# Reading a nanobody interface on a DUF4440 protein

The target is a DUF4440 domain-containing protein from candidate-phyla bacteria, possibly a single domain of it: MKDEKWGEVLDRILTNFKVLSREQTKEGVSDIETLIFEAPIGKIKMVRTVKPVVLDKKIIGAHRRGKSAAQYEYIYSPDEKSSTLAVYREVGGEWEAVDADNLIK

The starting nanobody is: EVQLQESGGGLVQAGGSLRLSCAASGSTFSTKIMGWYRQAPGKQREVVAVISPKGRATYVDSVKGRFTISRDNAKNTVYLQMNSLKPEDTAVYYCNVLPLFPDADNEWGKGTLVTVSS

The target site includes helical residues such as Arg12, Ile13, Leu103 and Ile104, strand residues Phe37, Arg89, Val91 and Glu96, and loop residues Phe17, Ile41, Val98 and Lys105. The nanobody reaches it with all three binding loops, CDR1 to CDR3. Numbering runs sequentially along each chain, without an antibody scheme, and every mutation is in the binder.

All structures and outcomes here come from computation, not measurement.

## Step 1: Arg56Trp and Thr58Asp

Is this CDR2 pair a gain, a loss or neutral for binding? It is predicted to be neutral, so the starting design stays.

Trp56 keeps the arginine's contact with target Val91 and reaches Gly92, but loses the hydrogen bond to the Val91 backbone. Asp58 gives up the threonine's hydrogen bond to target Arg89. New contacts, including binder Lys54 with target Glu96, may compensate.

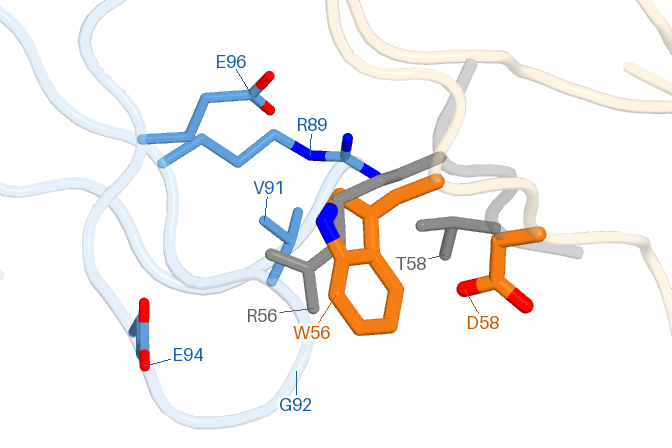
Arg56Trp and Thr58Asp near target Arg89, Val91 and Glu96, with old side chains gray, new ones orange and target residues blue. Here and below, any dashes link polar atoms that lie close in one sampled model; the text goes by what most predictions agree on, which may be fewer bonds.

## Step 2: Arg56His

Does Arg56His give a stronger binder, a weaker one or no change? The prediction is no real change, and Arg56 stays.

Histidine also rests against target Val91 without the backbone hydrogen bond, and binder Lys54 again engages Glu96. Position 56 appears to accept several side chains that can cover Val91.

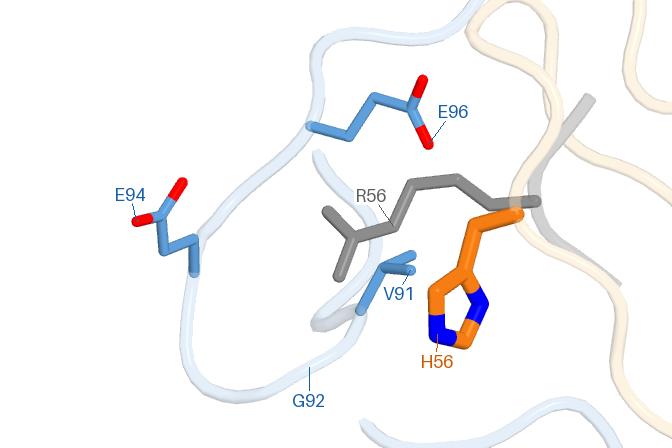
Arg56His near target Val91, Gly92 and Glu96.

## Step 3: Ile33Thr

Does Ile33Thr at least equal the best design so far? Yes, it surpasses it in the prediction and is carried forward.

In CDR1, isoleucine lies against target Val98, whereas the smaller threonine only grazes Arg89, Ala97 and Val98. Binder Val47 and Leu100 now reach target Ile41, and Val50 reaches Arg89, while contacts with target Asn16 and Asn102 are lost. Less bulk may let the surrounding surface settle better.

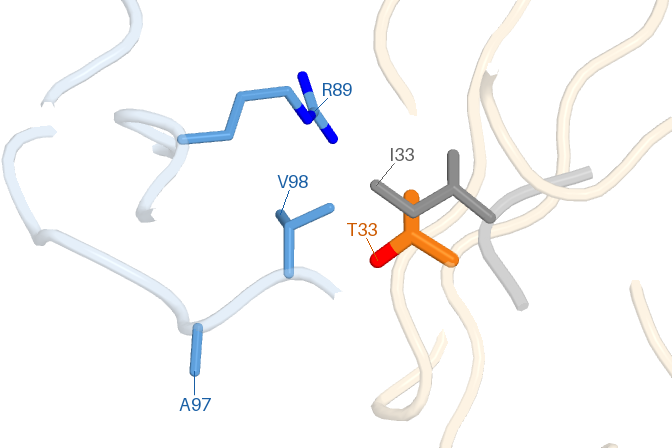
Ile33Thr near target Arg89, Ala97 and Val98.

## Step 4: Ser52Tyr

Does Ser52Tyr hold the target more firmly than the best design so far? No, the predicted hold is far weaker, and Ser52 stays.

This CDR2 serine hydrogen-bonds to target Glu96. With tyrosine, the complex cannot be modelled reliably. Both side chains carry a hydroxyl, but the ring probably needs more room than the spot offers.

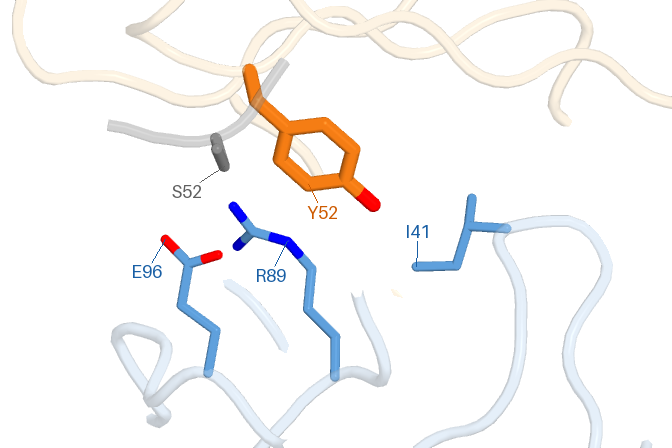
Ser52Tyr near target Ile41, Arg89 and Glu96.

## Step 5: Leu100Lys and Phe101His

Do these CDR3 mutations count as a gain, a loss or neither? They are a large predicted loss and are dropped.

Leu100 nestles among target Ile13, Phe17, Phe37, Ile41 and Leu103, while Phe101 touches Arg12 and Phe17. The variant has no dependable placement. Making both residues polar probably spoils a hydrophobic fit, though this step cannot divide the blame.

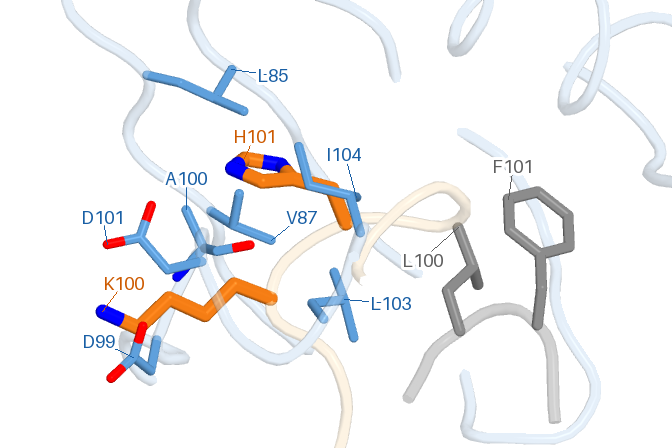
Leu100Lys and Phe101His, laid onto the earlier design's pose, with target Leu85, Val87, Leu103 and Ile104.

## Step 6: Phe101Trp

Where does Phe101Trp belong: stronger, weaker or unchanged? Predicted binding is about unchanged, so Phe101 stays.

Tryptophan keeps the contacts with target Arg12 and Phe17 and adds Ile13. The larger ring seems to fit, without a clear advantage.

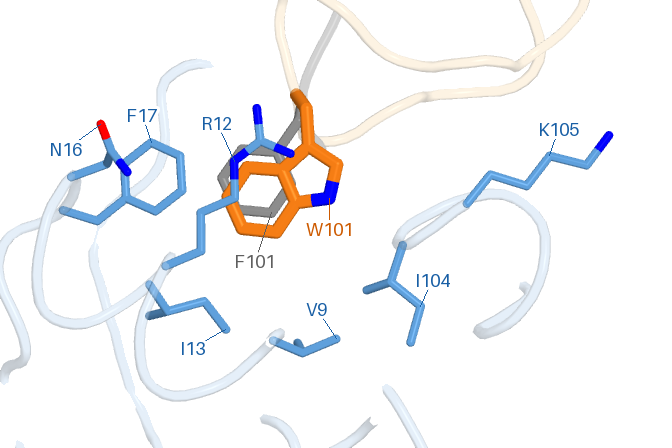
Phe101Trp near target Arg12, Ile13 and Phe17.

## Step 7: Thr58Gln

Does Thr58Gln clear the bar set by the best design so far? No, it is predicted to fall short, and Thr58 stays.

Glutamine keeps the hydrogen bond to target Arg89 and adds one to the Glu90 backbone, so the contacts do not explain the loss. Holding a longer, flexible side chain in place may cost more than the bond returns.

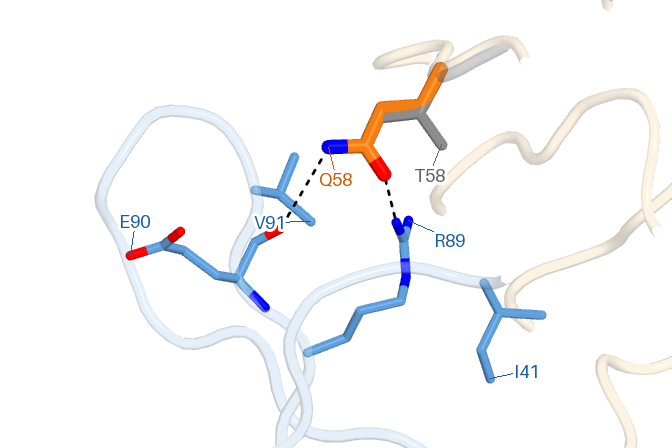
Thr58Gln near target Arg89 and Glu90.

## Step 8: Phe101Tyr

Is the target bound more firmly with Phe101Tyr? No, less firmly in the model, so the mutation is dropped.

Tyrosine touches target Arg12 and Phe17 just as phenylalanine does, leaving the result unexplained by contacts. Since the larger tryptophan is tolerated, the added hydroxyl is a likelier culprit than bulk.

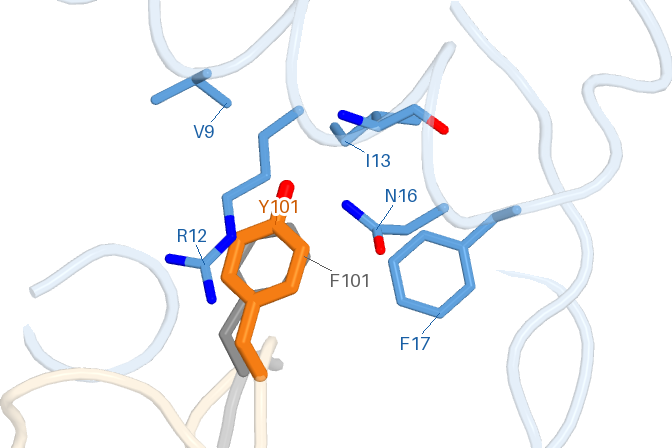
Phe101Tyr near target Arg12 and Phe17.

## Step 9: Thr33Gln

Should Thr33Gln be called a gain, a loss or neutral? It is a predicted loss, and Thr33 stays.

Where threonine makes only light contact, glutamine hydrogen-bonds to target Arg89 and presses against Val98. However, binder Leu98 loses touch with target Leu103. As with isoleucine, extra bulk here may unsettle the neighboring fit.

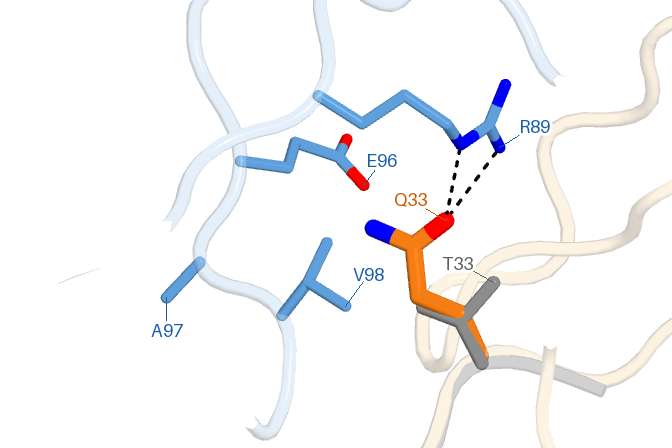
Thr33Gln near target Arg89 and Val98.

## Step 10: Leu100Ile

Does Leu100Ile make the binder stronger, weaker or no different? It is predicted to be weaker, so Leu100 stays.

Isoleucine retains target Phe37 and Leu103, including the hydrogen bond between the backbones, but loses Ile13, Phe17 and Ile41. Binder Phe101 picks up target Ile104. Branching closer to the backbone probably fills the pocket less well, despite similar hydrophobicity.

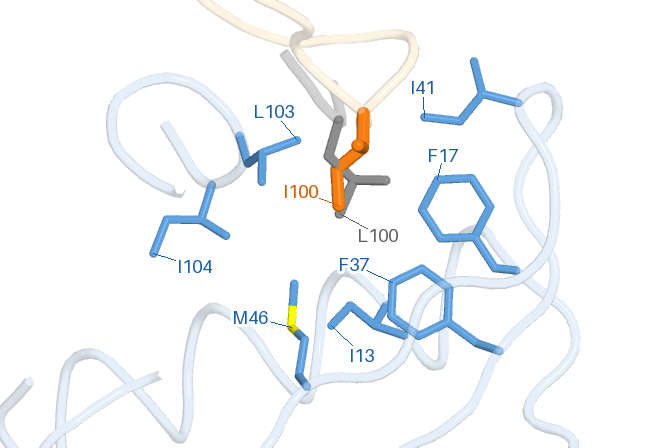
Leu100Ile among target Ile13, Phe17, Phe37, Ile41 and Leu103.

## Step 11: Phe101Pro

Is Phe101Pro at least as good as the best design so far? No, it falls far short in the prediction and is dropped.

No trustworthy binding arrangement emerges. Proline removes the aromatic ring that meets target Arg12 and Phe17, and it may also distort the backbone next to binder Leu100.

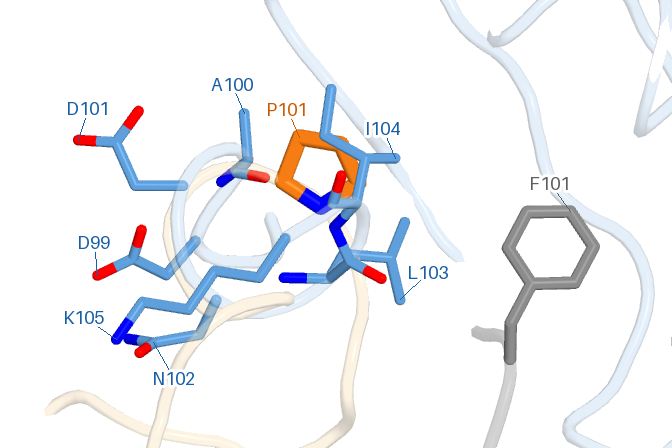
Phe101Pro, laid onto the earlier design's pose, with target Asn102, Leu103 and Ile104.

## Step 12: Pro99Arg

Does Pro99Arg tighten the hold on the target? Yes, the predicted hold is firmer, and Arg99 is carried forward.

This CDR3 proline brushes target Ile41, Asn102 and Leu103, and arginine is similarly light against Asn102, Leu103 and Lys105. Elsewhere, binder Thr58, Val60 and Phe101 gain target Ile41, Pro40 and Ile104, respectively, while Val50 loses Arg89 and Leu100 loses Ile41. Direct contacts explain little, but removing proline may let the loop adjust.

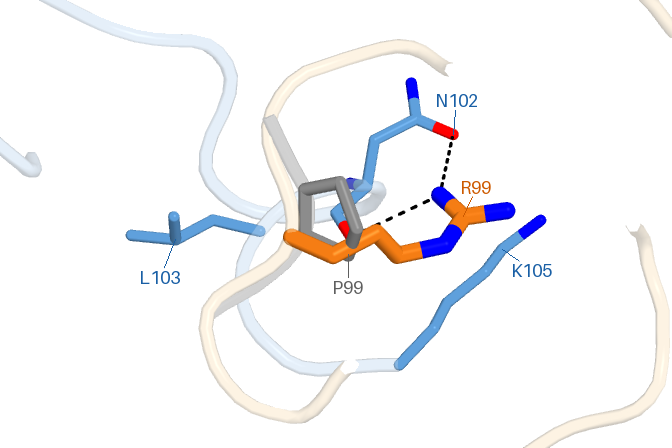
Pro99Arg near target Asn102, Leu103 and Lys105.

## Step 13: Leu100Lys

Is Leu100Lys alone a gain, a loss or neutral? It is a large predicted loss, and Leu100 stays.

Leucine sits among target Ile13, Phe17, Phe37 and Leu103, while the lysine variant cannot be placed with confidence. Burying a charge among these nonpolar residues is probably too costly. This mutation could account for step 5 by itself.

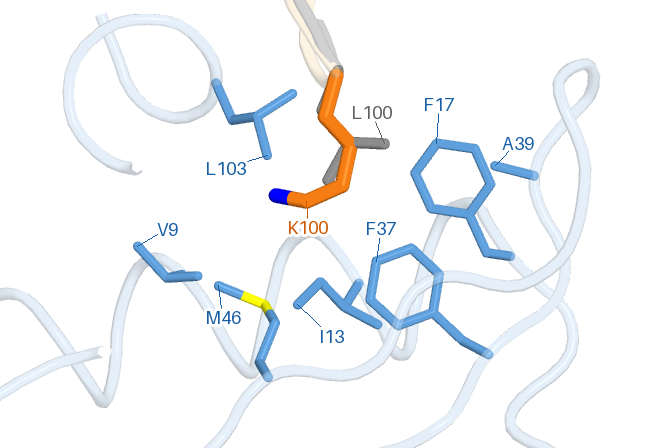
Leu100Lys among target Ile13, Phe17, Phe37 and Leu103.

## Step 14: Phe101Trp and Asp103Glu

Does this CDR3 pair sort as stronger, weaker or unchanged? It is predicted to be stronger, and both mutations are carried forward.

Trp101 keeps target Arg12 and Ile104 but loses Phe17. Asp103 has by now lost its original salt bridge to Arg12, and the longer glutamate restores it. Binder Ser52 gains hydrogen bonds to target Arg89 and Glu96, and Arg56 gains a backbone bond to Arg89, while contacts with Pro40 and Ile41 thin out. Tryptophan alone was neutral in an earlier design, but glutamate is untested alone, so the credit belongs to the pair.

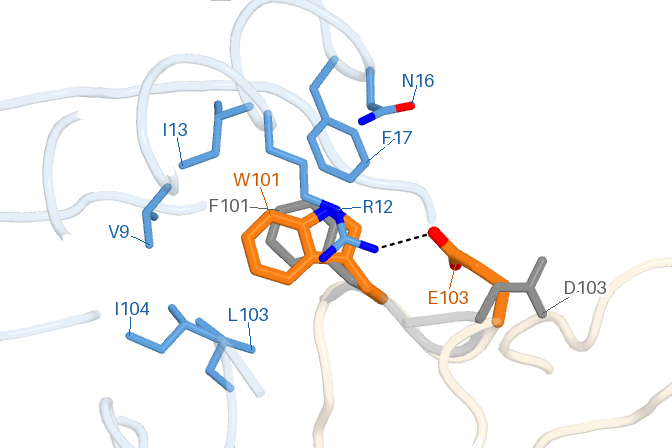
Phe101Trp and Asp103Glu near target Arg12, Phe17 and Ile104.

## Step 15: Thr33Asp and Asn106Asp

Does this pair measure up to the best design so far? Yes, it roughly matches it in the prediction, but does not replace it.

Asp33 turns a light touch into a salt bridge with target Arg89, and binder Arg56 forms one with Glu96. In exchange, the Ser52 and Arg56 hydrogen bonds gained in step 14 disappear, perhaps cancelling the benefit. In CDR3, Asp106 loses the asparagine's faint contact with target Lys105.

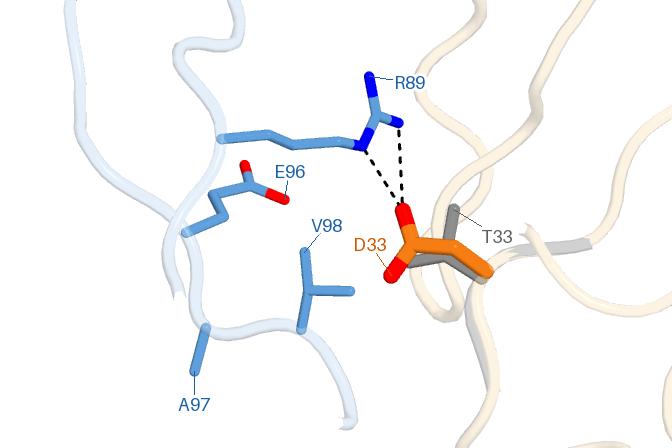
Thr33Asp near target Arg89 and Glu96.

## Step 16: Pro102Tyr and Glu103Asp

Is the target held more firmly with these CDR3 mutations? No, about as firmly in the model, and neither is kept.

Pro102 has no lasting target contact, and tyrosine only skims target Pro40. Asp103 keeps the salt bridge to Arg12, suggesting that either acid can serve. Nearby contacts are traded: binder Trp101 gains target Val9, while Leu100 loses Phe17 and Glu107 loses its salt bridge to Lys105.

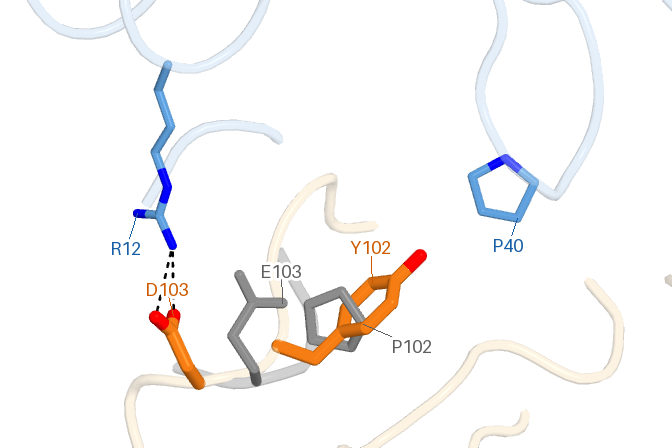
Glu103Asp and Pro102Tyr near target Arg12 and Pro40.

## Step 17: Thr33Asp and Ala104Ser

Is this pair a gain, a loss or neutral? It is neutral in the prediction, and neither mutation is kept.

Position 104 in CDR3 makes no steady contact as alanine or serine. Asp33 again pairs with target Arg89, and binder Arg56 with Glu96, while the same hydrogen bonds vanish as in step 15. The repetition suggests that aspartate rearranges this polar network without improving it.

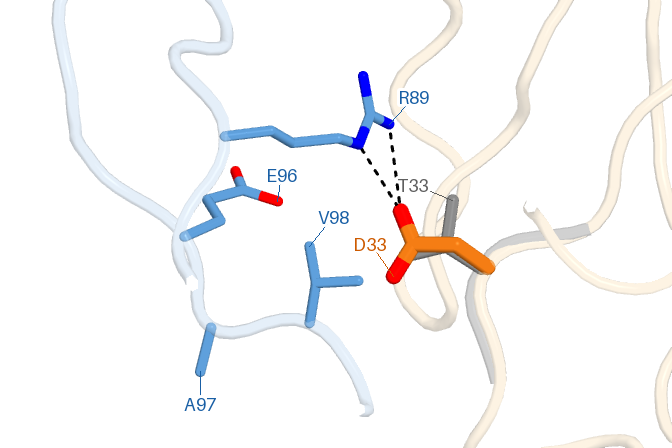
Thr33Asp near target Arg89, Glu96 and Val98.

## What this target wants from a binder

The best design overall comes from step 14 and carries Ile33Thr, Pro99Arg, Phe101Trp and Asp103Glu. Its interface is modelled with confidence, and it is predicted to bind far better than the start.

Its sequence is: EVQLQESGGGLVQAGGSLRLSCAASGSTFSTKTMGWYRQAPGKQREVVAVISPKGRATYVDSVKGRFTISRDNAKNTVYLQMNSLKPEDTAVYYCNVLRLWPEADNEWGKGTLVTVSS

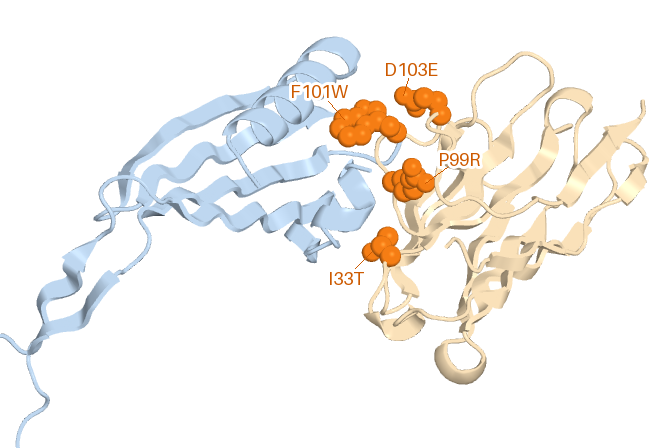
The whole final complex, with the target pale blue, the binder pale orange and side chains that differ from the start as orange spheres.

The predictions favor a hydrophobic anchor in CDR3. Binder Leu100 fits against target Phe17, Phe37 and Leu103 and bonds to the Leu103 backbone. Beside it, position 101 suits phenylalanine or tryptophan against target Arg12 and Ile104. Around this anchor, the models favor an acid at binder position 103 to pair with Arg12, and arginine over proline at 99, where it finally hydrogen-bonds to the target's Lys105 backbone.

Facing target Arg89 and Glu96, the predictions favor short polar side chains: binder Thr33, Ser52 and Thr58. Position 56, over target Val91, is more forgiving.

The same predictions argue against lysine or isoleucine at binder position 100, proline or tyrosine at 101, tyrosine at 52, and glutamine at 33 or 58. An extra hydrogen bond or salt bridge is not enough to improve predicted binding here, so weigh each against the contacts it displaces.